# A helical minibinder against a DUF5666 domain

The starting design was an 80-residue minibinder that laid its third and fourth helices across the strands and loops of a bacterial DUF5666 domain-containing protein. All structures and binding effects described here were computed, and none was measured.

Target sequence: MTRRLTISAAFALLLLGAPGMSAHDEFRIIGTIAKRQESQLDVKTKEGKTISIALNKETFISRDKKKVAIAELRIGRSVVVDALGDSIDELVALEVRLVPSLAAAPAK

Starting binder: SEEEERIVERIFRRNPRLREAVERRVRRIRRRRRAGGLSEAGLMEMVKRLVRLLRRRLPRSMPLRRLLIIIEVLMRLIRQ

Predicted complex (target, then binder):
Amino acid sequence: MTRRLTISAAFALLLLGAPGMSAHDEFRIIGTIAKRQESQLDVKTKEGKTISIALNKETFISRDKKKVAIAELRIGRSVVVDALGDSIDELVALEVRLVPSLAAAPAK
Amino acid sequence: SEEEERIVERIFRRNPRLREAVERRVRRIRRRRRAGGLSEAGLMEMVKRLVRLLRRRLPRSMPLRRLLIIIEVLMRLIRQ
């Protein structure tokens, strides 16, 4: 006669978590504005991924270390975004910096 | 809002050493702003450092929404 006991030993291992996982980490996203909505910025990276980042009223938008209006975040502009998030799918921007595009660099 | 402020007060009540550290930095930021020696970019750099302090001292399990509320409340205090 055999008794079947389902033991959740594997369950206990899953509760230990993965070493090195970050919660509320800072993310730096570099790329070109692909889409702009009232409270969202979509940035296409050079790897071809498009990353959506929420904007809020505390988001600092700048060019050359000076504050600029949110209207300056136009499709096609190059940006560096410093964001907070739990994952790449849940990002909120702390700062959006407008930077020169690589196309503008040949003038030097 | 008053609700956001109550949330922050409750969090700081549970973390008195964090509260003290945050209050010192907010006072320093406000002082430098009043003296006219702090640009917008400089303010943002000080805020980023304050955010890093919060991330180090607050529980990793805290929802991002709560951290964002704390940041919003602190920015209001800085701008007063």

At one end of helix 3, binder E40 and M44 rested on target F60. Further along, binder K48 formed salt bridges with target D82 and E95, while binder R52 and R55 paired with target E26 and D25. Helix 4 ran from target H24, past V92, to the target loop carrying K57 and E58.

Each variant made substitutions in the current lead, meaning the best binder design so far.

## Helix 3 and the target's loops

Combining E40D, M44F and R66L yielded a binder predicted to grip the target far less firmly than the starting design. Binder positions 40 and 44 had both touched target F60, while R66 had no regular partner. The variant could not be placed reliably on the target, leaving no new contacts to show which substitution mattered.

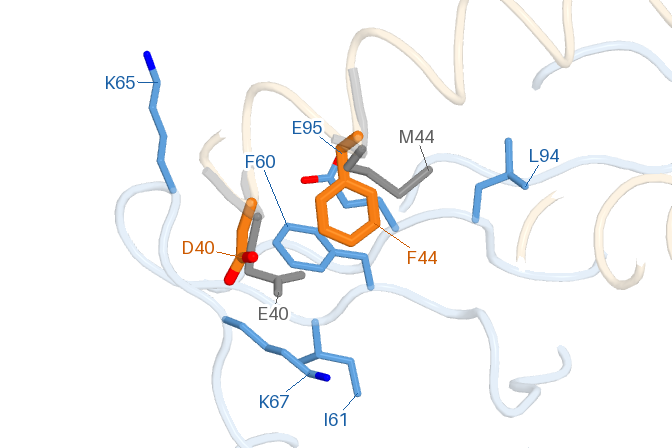
M44F and E40D near target F60, K65, K67 and E95, overlaid on the earlier pose, with old side chains gray, new ones orange and target residues blue. In every panel, a dashed line is a polar contact in that particular model; the description keeps to bonds found in a majority of the models.

Next to the starting design, the R55A variant was predicted to bind worse. The arginine had lain against target D25 and E26, pairing with D25's charge and hydrogen-bonding to the backbone of target H24. Alanine kept none of this, and the binder shifted. This acidic stretch probably suits a long, positive side chain.

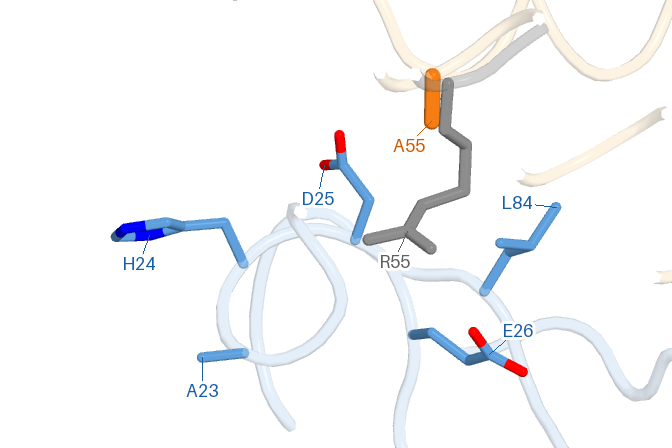
R55A beside target H24, D25 and E26.

Of the starting design and a variant with E40D, E72A and M75I, the better predicted binder was the variant, by a wide margin. Binder D40 still touched target F60, but also met K66 and K67 and hydrogen-bonded to the K67 backbone. Binder A41 gained a backbone hydrogen bond with target K65, and binder M44 reached target L94.

On helix 4, position 72 gave up its salt bridge to target K57. Binder A72 and I75 sat against target E58, which gained a salt bridge to binder R76. Shorter side chains may have let both target loops settle closer, though no single substitution can take the credit. All three were carried forward in the new lead.

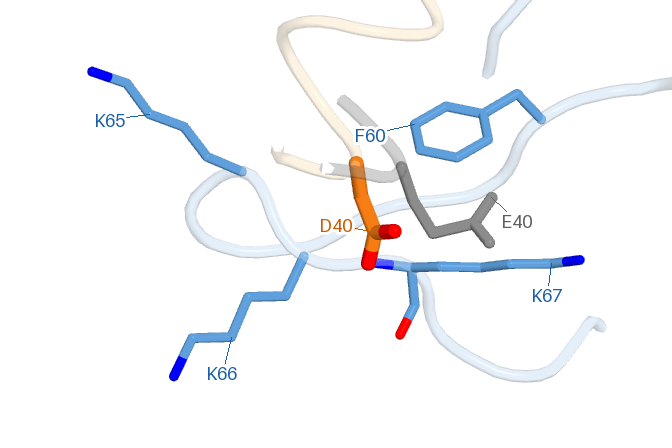
E40D beside target F60, K65, K66 and K67.

Together, D40Y, V51T and R55Y gave a binder expected to hold the target much less firmly than the current lead. Binder Y40 hydrogen-bonded to the backbone of target I61 instead of K67, and binder T51 touched target L94 as well as L84. Binder Y55 lost arginine's salt bridge, by now with target E26, and its hydrogen bond to target H24. Added packing apparently could not replace these polar links.

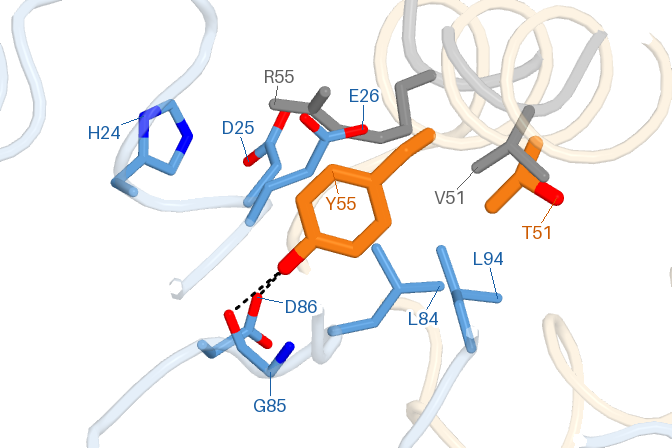
R55Y and V51T near target H24, D25, E26, L84 and L94.

Compared with the current lead, the D40Q variant was modelled to bind about equally well. Glutamine lay along target F60 and K65 through K67 without the hydrogen bond to K67, and binder A41 lost its bond to target K65. New packing of binder L43 and I75 on target F60 may have compensated. The lead kept D40.

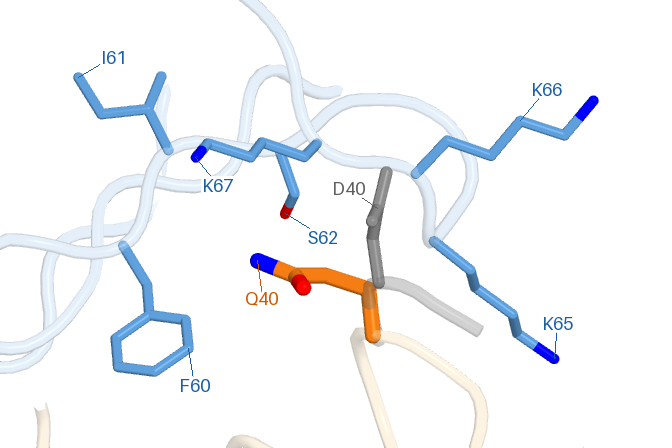
D40Q beside target F60 and K65 through K67.

Between the current lead and the M44F variant, the better predicted binder was the variant. Phenylalanine touched the same target residues as methionine: F60, L94 and E95. Binder D40 gained a backbone hydrogen bond with target K65, although binder K48 and V51 lost some packing. A rigid aromatic ring plausibly fitted against target F60 better than a flexible chain did. M44F joined the lead, showing that a substitution from a losing combination can deserve a separate test.

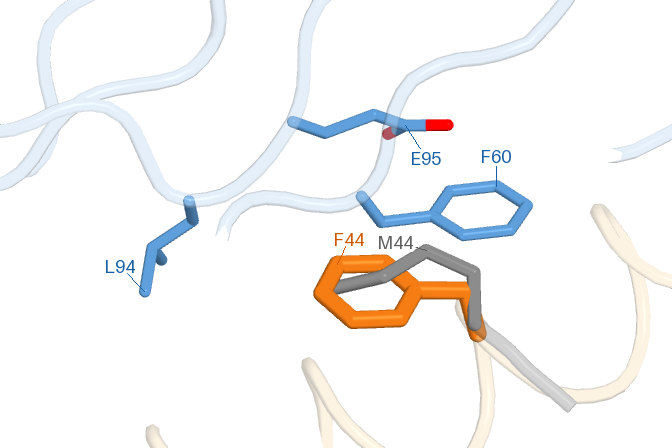
M44F against target F60, L94 and E95.

D40N yielded a binder predicted to grip far less firmly than this new lead. Aspartate had nestled against the target's K65–K67 loop, whereas the asparagine variant had no dependable placement. Losing a negative charge beside lysines is a tempting explanation, but neutral glutamine had been tolerated before F44 arrived, so charge alone does not settle it.

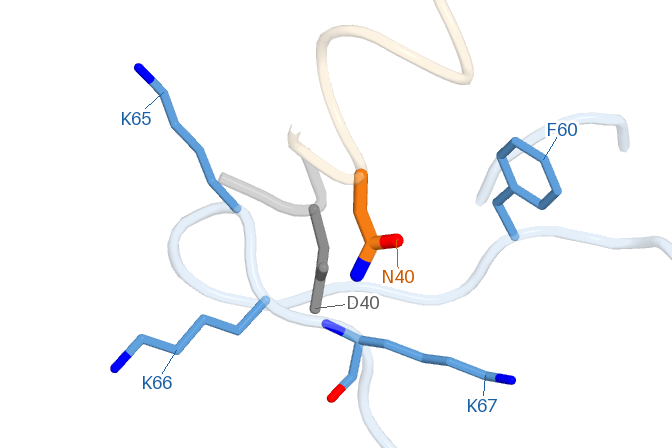
D40N near target F60, K65, K66 and K67.

## Behind the binding face and across the strands

Next to the current lead, the variant with F12Y, A21P and L54A bound far worse in the prediction. None of the original residues had held a lasting target contact, yet no trustworthy complex emerged. Proline may have disrupted helix 2, or trimming the leucine may have loosened the binder's core, but these effects were not separated.

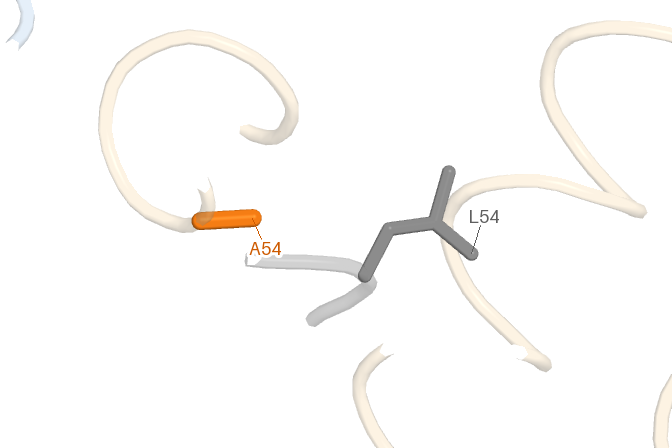
L54A overlaid on the earlier pose, with no target residue close enough to draw.

Of the current lead and a variant with E4D, R31E and F44M, the lead was by far the better predicted binder. Binder positions 4 and 31 stayed out of the interface. Methionine kept the ring's partners, but binder D40 lost its backbone bond to target K65 and its packing on K67. Undoing M44F probably explains part of the drop, and the other substitutions may have acted indirectly.

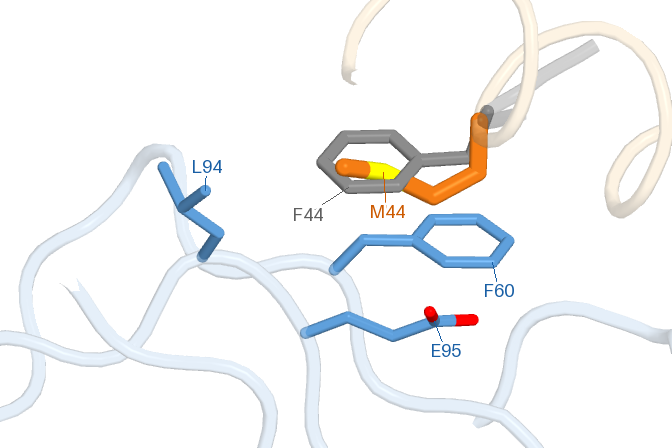
F44M against target F60, L94 and E95.

R14A, V51I and R56A produced a binder expected to grip about as firmly as the current lead. Binder V51 had only grazed target L84 and L94, whereas isoleucine rested on L94. Neither arginine had a steady target partner, and binder A56 merely brushed target S22, which may explain why removing them mattered little. None of these substitutions was kept.

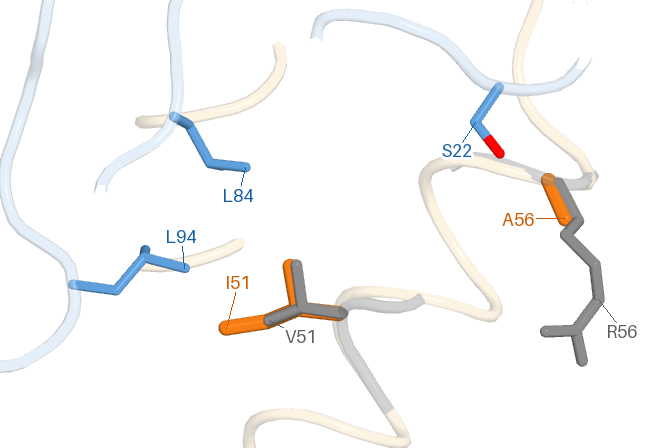
V51I and R56A near target S22, L84 and L94.

Set beside the current lead, the M62L variant was predicted to bind about equally well. This binder loop residue hydrogen-bonded to target H24 through its backbone, which leucine could also do. Binder R55 lost its packing on target E26 at no evident cost, and the lead retained M62.

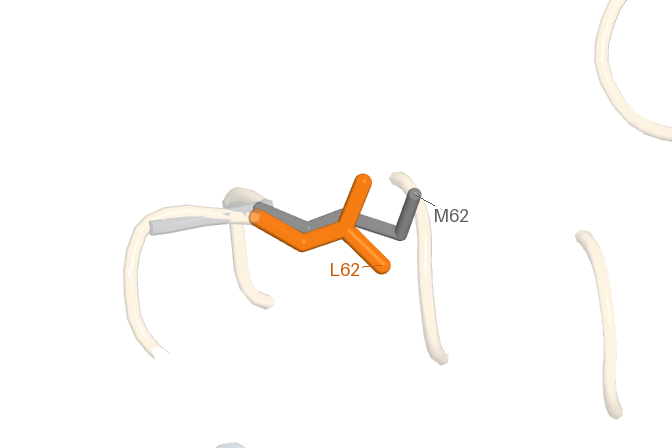
M62L, with no target residue near enough to be shown.

Between the current lead and V51I alone, neither was clearly the better predicted binder. The larger side chain again turned a glancing touch into packing on target L94, and binder R55 again gained contact with target L84. Extra contact here seemed to add little, so V51 stayed.

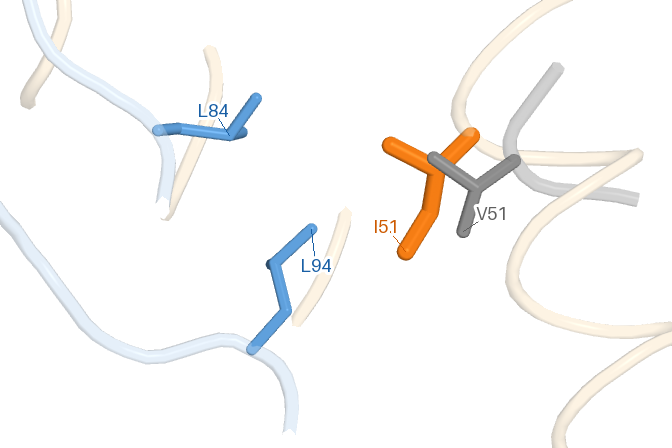
V51I beside target L84 and L94.

## Around the target's lysine loop

D40E, E45H and L67I yielded a binder computed to grip much less firmly than the current lead. Binder E40 touched only target F60, abandoning the lysine loop, and binder A41 lost its backbone bond to target K65. Binder H45 no longer had glutamate's close approach to target E95, while binder I67 stayed on target H24. Release of the loop is a plausible cause, though it was not isolated.

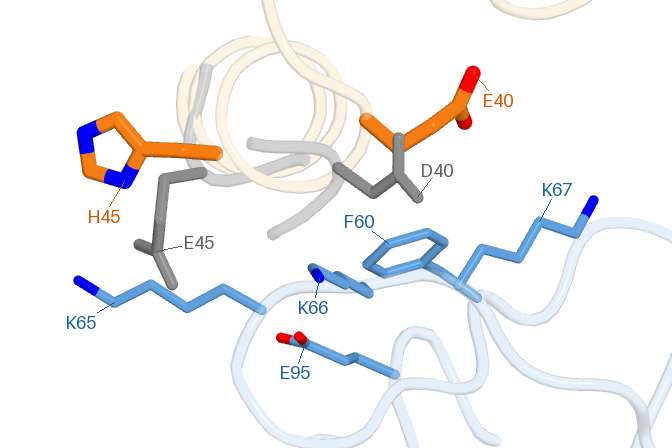
D40E and E45H near target F60, K65 through K67 and E95.

Next to the current lead, the D40Y variant was predicted to bind far worse. Aspartate's hydrogen bonds to the target loop gave way to a complex too uncertain to interpret. Both variants with tyrosine here fared badly, suggesting that a bulky ring suits this spot poorly.

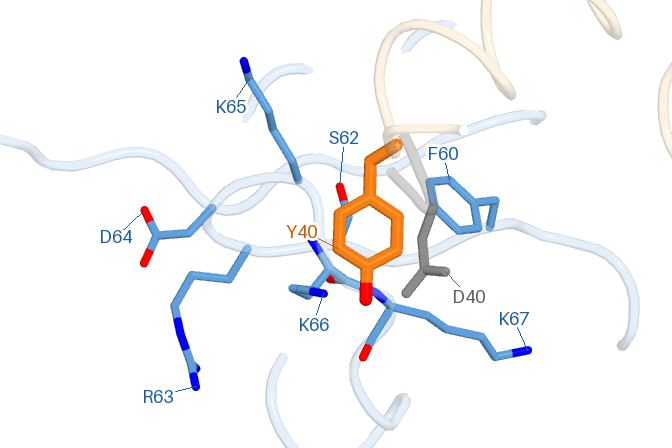
D40Y overlaid on the earlier pose, near target F60 and S62 through K67.

Of the current lead and a variant with D40E, R55K and A72R, the predictions strongly preferred the lead. Binder K55 preserved the hydrogen bond to target H24 and the salt bridge to target E26, and binder R72 still touched target E58. Binder E40, however, again lost the lysine loop, along with the neighboring backbone bond from A41. That repetition casts suspicion on glutamate without clearing the other substitutions.

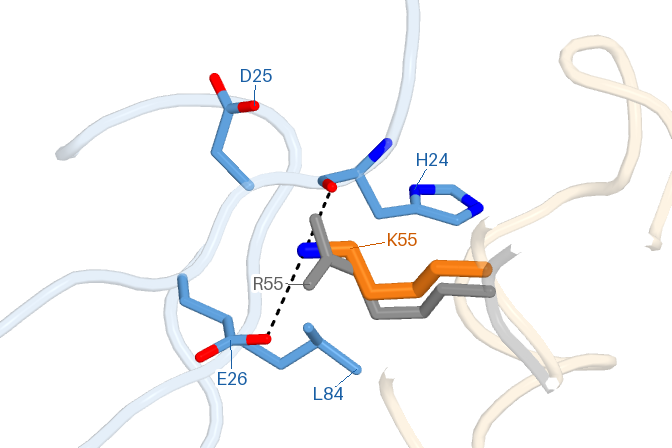
R55K beside target H24, D25, E26 and L84.

A41W gave a binder expected to hold the target less firmly than the current lead. Tryptophan added contact with target F60 but lost alanine's backbone bond to target K65, and binder D40 lost its bonds to target K65 and K67. The large ring probably kept the helix from sitting closely against the loop.

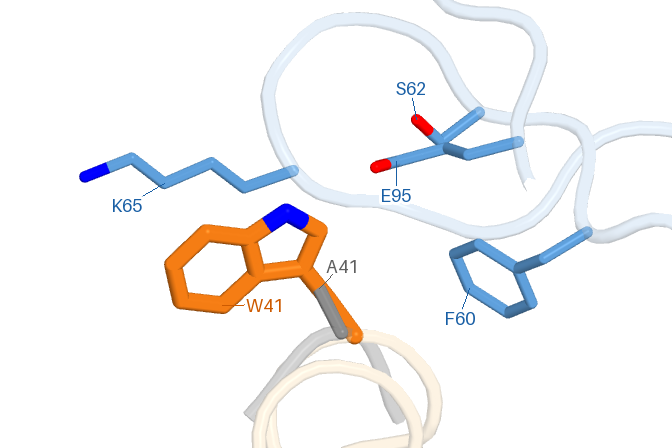
A41W near target F60, S62, K65 and E95, with the old binder overlaid on the new pose.

## Helix 4's leucines and the charges near target E95

Compared with the current lead, the L67N variant was modelled to bind far worse. Leucine had lain against target H24, and with asparagine the binder's position became uncertain. A nonpolar side chain may be needed to cover the histidine or support helix 4. Isoleucine had preserved that contact, though within a losing combination.

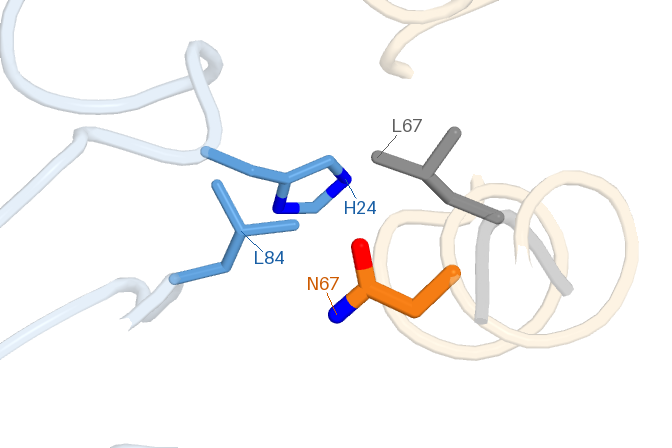
L67N overlaid on the earlier pose, beside target H24 and L84.

Between the current lead and the L68K variant, the lead was much the better predicted binder. Leucine had covered target V92, while the lysine variant found no convincing fit. Burying a charge against this hydrophobic surface would probably be costly.

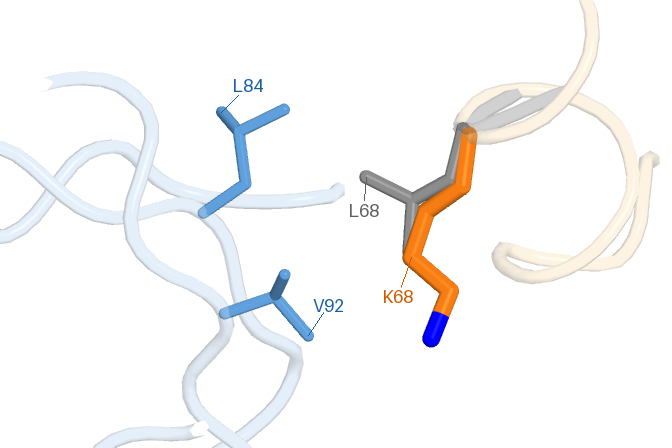
L68K overlaid on the earlier pose, beside target L84 and V92.

E45K yielded a binder predicted to grip far less firmly than the current lead. Binder E45 had sat near the likewise negative target E95, so reversing its charge might have seemed helpful. But lysine found no stable partner, and binder D40 lost its backbone bond to target K65. These contacts do not fully explain so large a drop.

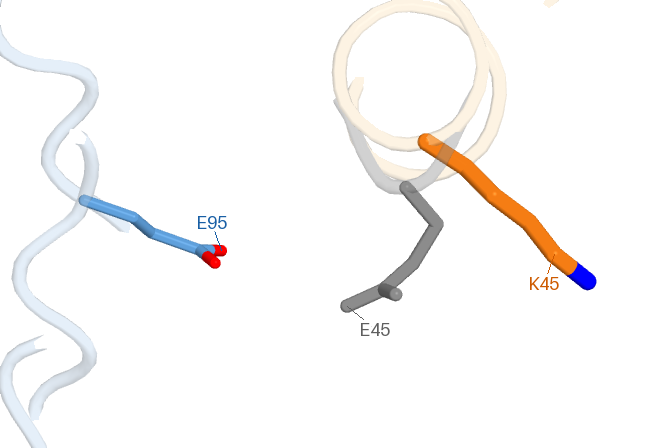
E45K near target E95.

## What this target wants from a binder

The best design carried E40D, M44F, E72A and M75I. It was predicted to bind far better than the starting design, with a confidently modelled interface.

Final binder: SEEEERIVERIFRRNPRLREAVERRVRRIRRRRRAGGLSDAGLFEMVKRLVRLLRRRLPRSMPLRRLLIIIAVLIRLIRQ

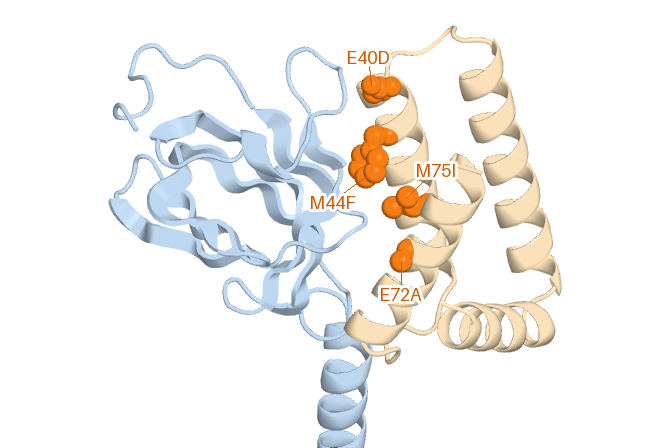
The final complex, with the target pale blue, the binder pale orange and side chains that differ from the start shown as orange spheres.

The predictions favor a helix that lies close enough to the target's K65–K67 loop to hydrogen-bond with its backbone. That means aspartate at binder position 40, a small residue at 41, and phenylalanine at 44 against target F60, L94 and E95. Glutamine at binder position 40 was tolerated alongside M44, but every variant introducing asparagine, tyrosine or glutamate there fared far worse.

Further along, they favor a long, positive side chain at binder position 55, facing target H24 through E26. Binder K48 and R52 also supplied salt bridges, though neither was varied. On helix 4, the preference is for leucines at 67 and 68, against target H24 and V92. Binder A72 and I75 fitted beside target E58, but their benefit was seen only together with D40. Binder positions 51 and 62 accepted similar hydrophobic residues.

The predictions argue against bulky rings at binder positions 40 and 41, polar or charged replacements for leucines 67 and 68, and reversing the charge of binder E45 simply because it looks repulsive. They also urge care away from the interface, where one set of substitutions was enough to unsettle the whole modelled complex.